Scientist: The surface this minibinder covers takes in a strand edge, nearby loops and a helical stretch of an SH3 domain-containing protein, possibly just one domain of it.

The target is: MEHELKIALASYGRLTILNPLRGIIGHFVPRLIVEWSVEERTLRFRPSGTEGNKYYKGFIKLSPTACVHLIAPILRKAEYGKKMDNPDIVEVLGHTVTIKVKEQDGWYCAQF

The starting binder is: MRKWHNDDEPPTKEEVRRFAIRVGTLVGLRSGKSAAERRAEVRSFVRDFLDDEREVQRIVDEQERAFEAARRARQ

Predicted structure:
């Protein structure tokens, strides 16, 4: 079953929706609503027709505020060194990382 | 009870500056990219949010100085 929904997150907050999720929400969805929560360590998004806050043209550019608040624990862990046990955090700082997405209550959710 | 933030709020100039310096430096220290490539990436990010070319250039220059200082400290 094709259940593994994923996004790619690149340096400076470029977010790409990967297949099969890209096919599910459609190549022609022009806008998404994007929200984030520090407490939940989660970025979530959903299609919104023409009224979303992010225009999708093959990627979404996250705001610097979202990047700081979602990535801040990752950056803080990387700075602490030996207490970090998640090597994916370091790879996000200089590379593209794939993050699993779950569908919850009408949202597509990526937890960091 | 509200735990979610909509990502449509524009950042302040200071938020853009702080992000460019901190993240640009961390990314730069881990990348094998040239100075020109690193500078172009930081500039592209800052230009996404700021229209004032003088401020853009000032932030890019500030980030480059922060990167060089961080690089020397790690030698």
């Amino acid at each position: 079953m094709e259940h593994e929904l994923k996004i790619a997150l690149a340096s400076y907050g470029r977010l790409t929706i990967l297949n099969p999720l890209r096919g599910i929400i459609g190549h022609f969805v022009p806008r998404l609503i994007v929200e984030w929560s520090v407490e939940e360590r989660t970025l979530r998004f959903r299609p919104s027709g023409t009224e979303g806050n992010k225009y999708y043209k093959g990627f979404i550019k996250l705001s610097p505020t979202a990047c700081v608040h979602l990535i801040a624990p990752i950056l803080r862990k990387a700075e602490y060194g030996k207490k970090m046990d998640n090597p994916d955090i370091v790879e996000v700082l200089g590379h593209t990382v794939t993050i699993k997405v779950k569908e919850q209550d009408g949202w597509y959710c990526a937890q960091f | 009870m509200r735990k979610w933030h909509n990502d449509d709020e524009p950042p302040t100039k200071e938020e853009v500056r702080r992000f460019a310096i901190r993240v640009g430096t961390l990314v730069g220290l881990r990348s094998g990219k040239s100075a020109a490539e690193r500078r172009a990436e930081v500039r592209s990010f800052v230009r996404d949010f700021l229209d004032d070319e003088r401020e853009v250039q000032r932030i890019v220059d500030e980030q480059e100085r922060a990167f060089e200082a961080a690089r020397r400290a790690r030698q």

Colleague: The binder's opening loop runs along the target's V34 to S37, while its first two helices sit by the target's Y12 and P64. Every structure and outcome here is computed, with nothing measured in a lab. Each round is compared with the reference, the best design so far.

Scientist: How does predicted affinity change with the mutation K3->D?

Colleague: It holds steady, so the starting design remains the reference. K3 hydrogen-bonds to the target's S37 through its backbone, which may make the side chain dispensable. The variant's placement is uncertain, though.

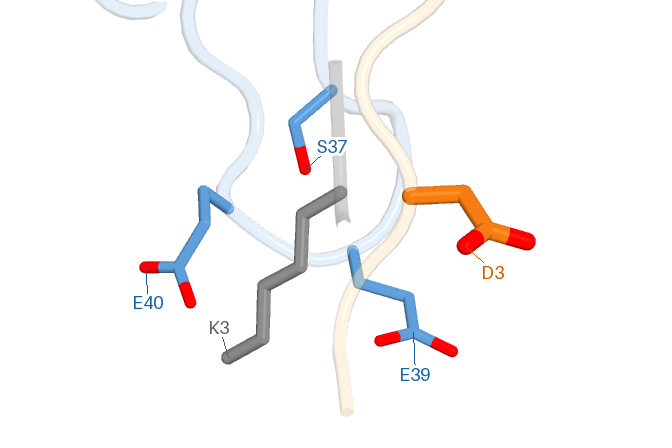
K3->D near target S37, E39 and E40, with the old side chain gray, the new one orange and target residues blue. The close-ups each come from a single predicted structure, whose polar contacts are dashed; the text counts only contacts that most of the models share.

Scientist: Do E15->Q, R30->D and E41->L together raise binding?

Colleague: They don't; they lower predicted binding. In the reference, E15 hydrogen-bonds to target T65, R30 grazes target H95 and E41 rests against target Y12. An aspartate near the target's E79 might be repelled, but the variant has no reliable pose, and no single mutation can be blamed.

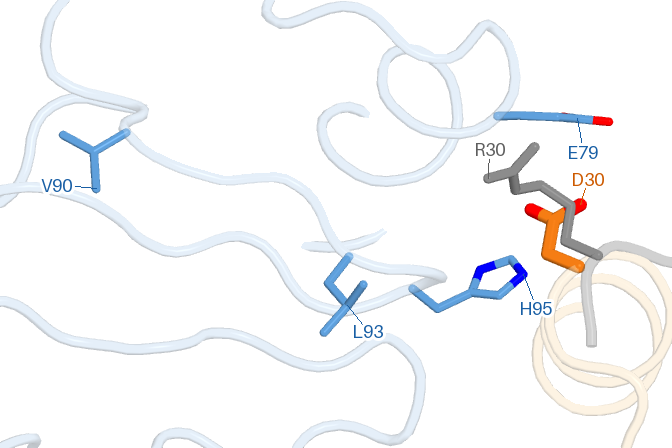
R30->D with target E79, V90, L93 and H95.

Scientist: Do K3->I, D7->S and R30->M make a better binder?

Colleague: No, a worse one is predicted. D7 pairs backbones with the target's V34 and hydrogen-bonds to its W36 and S63. Serine may be too short to maintain that network, though the pose is uncertain and the other mutations could contribute.

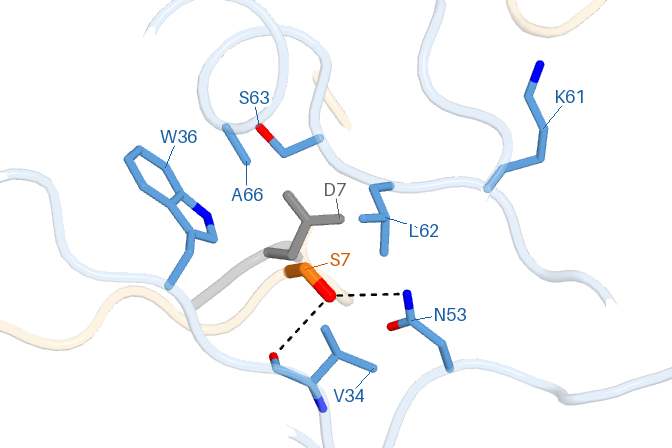
D7->S with target residues including V34, W36 and S63.

Scientist: Should I expect K3->R to leave binding intact, or change it?

Colleague: Expect it intact. The backbone bond to target S37 gives way to light contact with the target's W36, S37 and E39. With aspartate also neutral, charge here seems to matter little. We keep lysine.

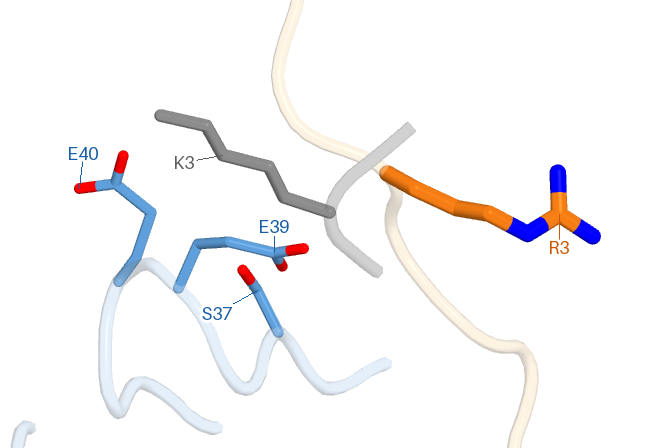
K3->R with target S37, E39 and E40.

Scientist: What do R18->V, F19->A and R30->L do to binding?

Colleague: They greatly strengthen predicted binding, and this becomes the reference. All lie in the binder's first helix. R18 had no stable contact, while V18 brushes target V68. F19 lay against the target's Y12, P64, C67 and V68, and A19 retains only P64. L30 nestles against the target's L75, A78, E79 and H95, where arginine only skimmed H95.

The binder's V23, L26 and L29 also gain contacts, with target C67, R76 and E79 respectively. Perhaps removing the bulky ring lets the helix settle while leucine secures its far end, but the credit belongs to the set.

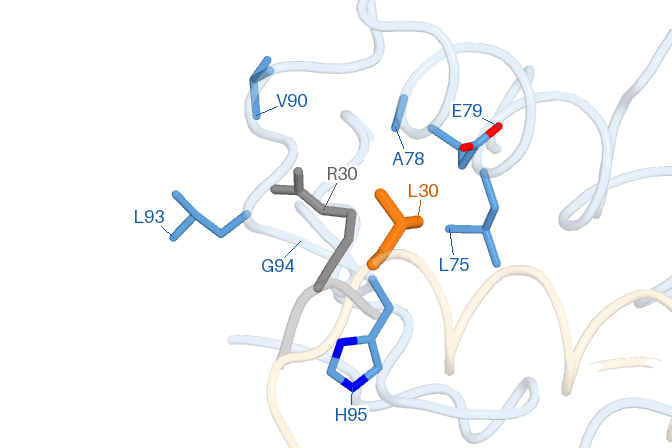
R30->L with target residues including L75, A78, E79 and H95.

Scientist: Could D7->E, L26->I and L30->V cost the binder some grip?

Colleague: Yes, the modelled grip loosens. E7 keeps most of aspartate's contacts but loses a hydrogen bond to target N53. I26 retains the target's A72, L75 and R76 and adds E79, while the shorter V30 no longer reaches target L75 or A78. The binder's L29 also leaves target E79. Side-chain length may matter at 7, 30 or both.

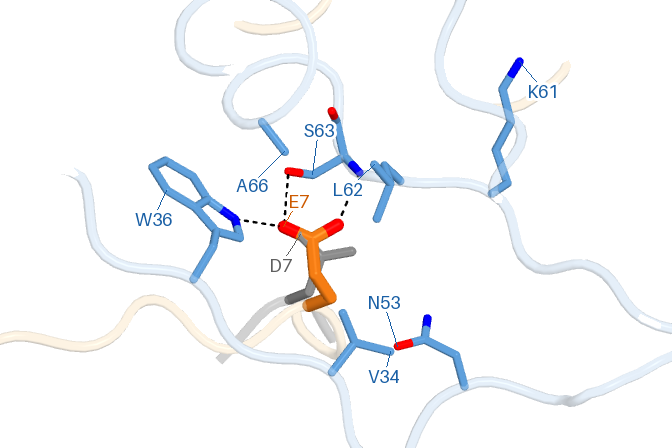
D7->E with target residues including V34, W36, N53 and S63.

Scientist: Describe the change in predicted affinity from D7->W alone.

Colleague: It falls sharply. Tryptophan finds new contacts, including the target's I60 and a hydrogen bond to its K61 backbone. But the backbone pairing with target V34 goes, as do the hydrogen bonds to target W36, N53 and S63. The binder's D8 leaves target G52, and a new salt bridge from K3 to target E40 doesn't compensate. The site appears to suit a compact hydrogen-bond acceptor.

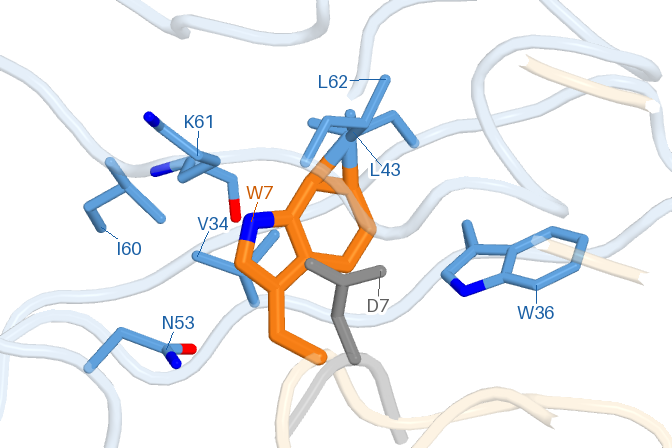
D7->W with target residues including V34, W36, I60 and K61.

Scientist: Say whether W4->Q, H5->Y and G24->L raise binding.

Colleague: They don't; predicted binding drops steeply. In the reference, W4 spreads over the target's E35, W36, S37, T42 and R44, H5 pairs backbones with target W36, and G24 just reaches target Y12. Losing the broad ring or crowding the glycine's spot could hurt, but the variant can't be placed with confidence.

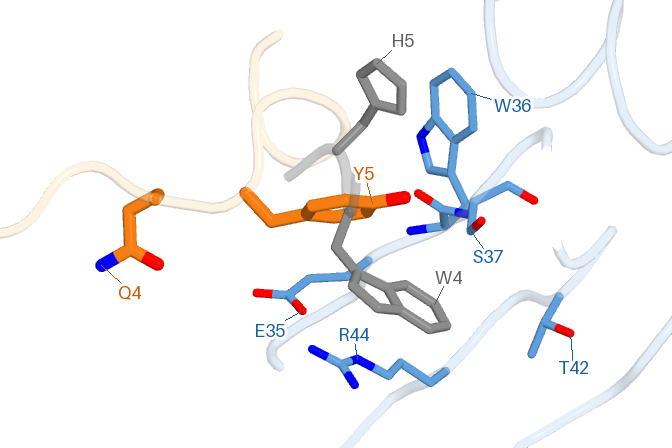
W4->Q and H5->Y, laid onto the reference pose, with target E35, W36, S37, T42 and R44.

Scientist: Is the binder better with P11->M, E15->R and E41->W?

Colleague: No, it is predicted to be much worse. These mutations alter P11's contact with target P64, E15's hydrogen bond to target T65 and E41's contact with target Y12. Proline may stiffen the binder's loop, and tryptophan may be too bulky, but without a dependable pose those are guesses.

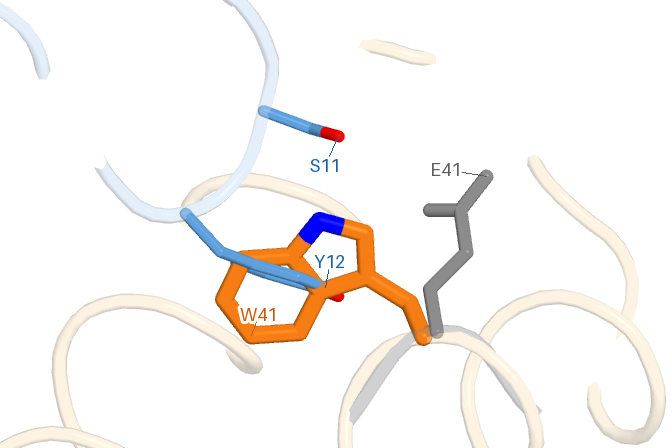
E41->W, laid onto the reference pose, with target S11 and Y12.

Scientist: Would M1->V, R2->A and A19->S leave binding intact?

Colleague: They change it for the worse in the prediction. V1 loses methionine's faint contact with target E39. A2 still touches target E40, without arginine's complementary charge. S19 stays against target P64 and adds a hydrogen bond to its backbone. Burying a hydroxyl can cost more than such a bond repays, though the lost charge is another candidate.

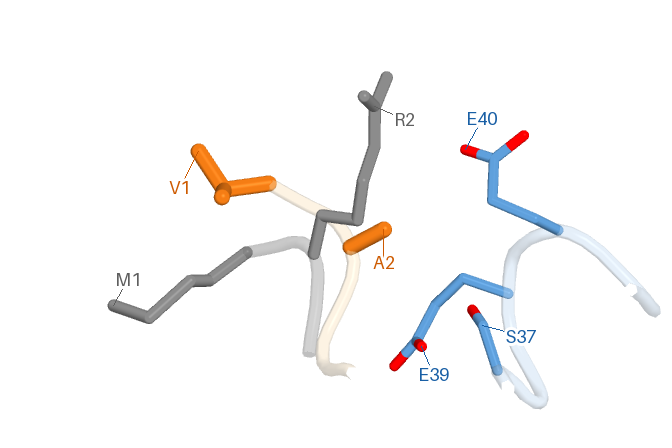
R2->A and M1->V with target S37, E39 and E40.

Scientist: What does W4->Q do by itself?

Colleague: It weakens predicted binding. Glutamine only grazes the target's E35 and W36, giving up S37, T42 and R44. Even these polar residues offer carbon surfaces for a flat ring to cover, which probably explains tryptophan's value. The loss is smaller than when H5->Y and G24->L came along.

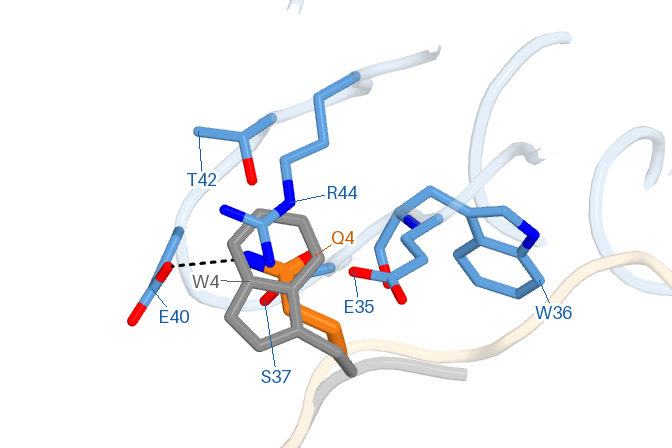
W4->Q with target residues including E35, W36, T42 and R44.

Scientist: Could R74->H loosen the grip?

Colleague: No, the predicted grip stays as before, and so does the reference. R74, in the binder's third helix, forms a salt bridge with target E79, which histidine hardly reaches. The binder's L29 and L30 also lose target E79 and A78 respectively. The bridge seems dispensable, perhaps because water competes for exposed charges.

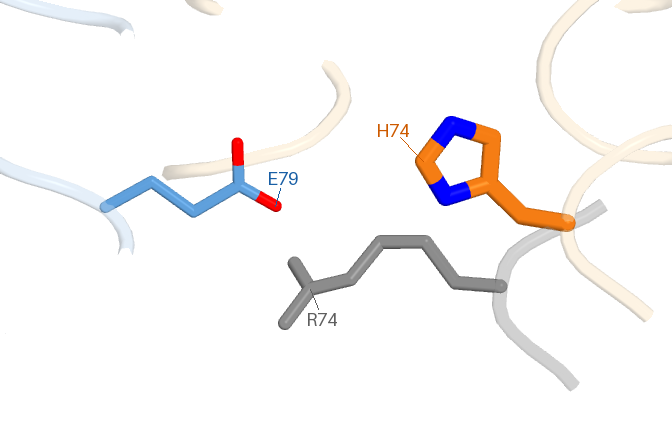
R74->H with target E79.

Scientist: Where does predicted affinity go with H5->R, E15->M and L30->I?

Colleague: It stays level, so none is carried forward. R5 keeps the backbone bond to target W36. M15 trades a hydrogen bond to target T65 for packing against the target's P64, T65 and V68, and the binder's F45 gains target C67. I30 holds target L75 and E79 but loses A78 and H95, while the binder's L29 and R74 slip from E79. Gains and losses may cancel.

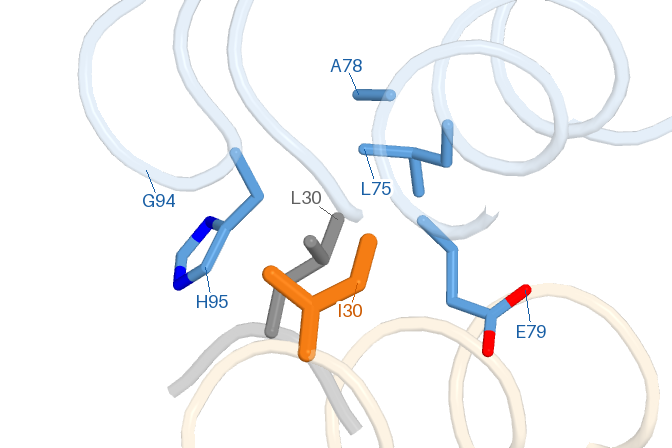
L30->I with target residues including L75, A78, E79 and H95.

Scientist: Does S44->Y raise binding?

Colleague: It doesn't; predicted binding is flat, and serine stays. Neither residue at this position in the binder's second helix makes lasting contact with the target, so the ring seems to add no useful surface. The binder's L30 loses target A78 without evident cost.

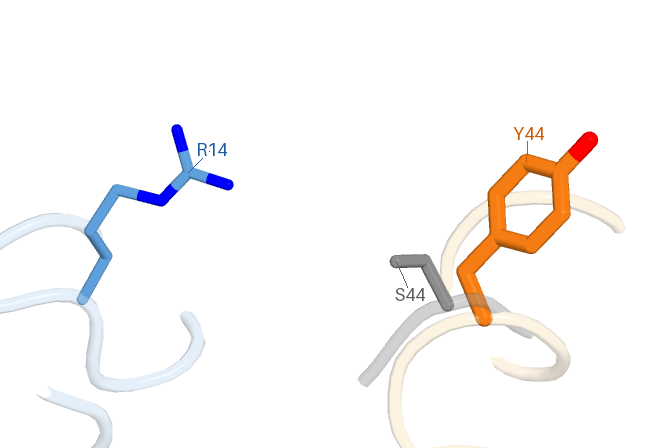
S44->Y with target R14.

Scientist: Does V42->Y make this a better binder?

Colleague: No, a far worse one in the prediction. Both side chains touch the target's Y12 from the second helix. With tyrosine, though, the binder's P11 loses target P64, and its L26 loses target A72 and R76. Such scattered losses suggest that the larger ring pushes the binder out of position.

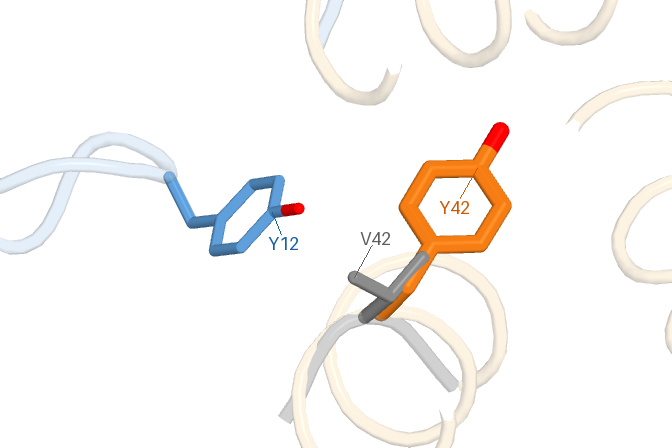
V42->Y with target Y12.

Scientist: Should I expect F49->W to change binding?

Colleague: Expect a change for the better, giving a new reference. F49 touched only the target's P64, whereas tryptophan covers its L62 and S63 too. The larger ring plausibly fills available space along that loop. The binder's K3 also gains a salt bridge with target E40, though that appeared with D7->W as well and may be incidental.

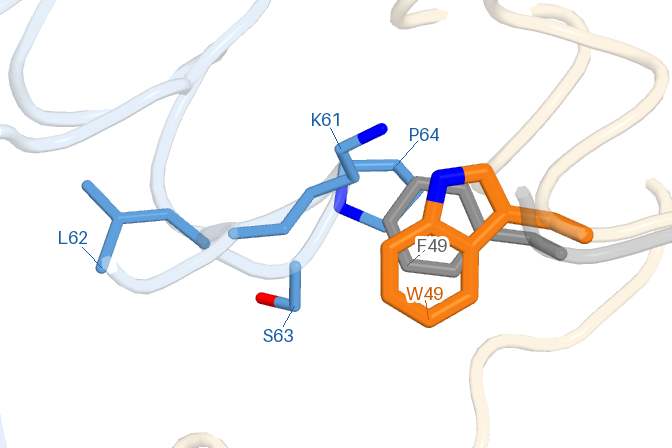
F49->W with target K61, L62, S63 and P64.

Scientist: Which design comes out best overall?

Colleague: The one carrying R18->V, F19->A, R30->L and F49->W. It is predicted to bind far better than the start, and its modelled interface is confident.

Its sequence is: MRKWHNDDEPPTKEEVRVAAIRVGTLVGLLSGKSAAERRAEVRSFVRDWLDDEREVQRIVDEQERAFEAARRARQ

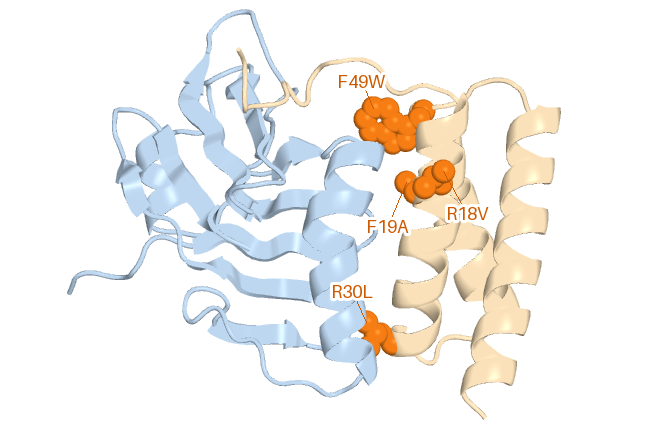
The final complex, with the target pale blue, the binder pale orange and side chains that differ from the start as orange spheres.

Scientist: So what does this target want from a binder?

Colleague: Along the target's strand, the predictions favor a broad aromatic at binder position 4, backbone pairing at 5 and 7, and aspartate at 7 bonding to target W36, N53 and S63. Around target P64, they favor tryptophan at 49, with the binder's P11 and F45 alongside. They also favor a nonpolar first helix, with V18, a small A19 and L30 as a set, and with V23, L26 and L29 lying along the target from C67 to E79.

Binder positions 3, 44 and 74 look tolerant. The predictions argue against bulk at 7 or at 42 beside target Y12, and against trading the ring at 4 for glutamine.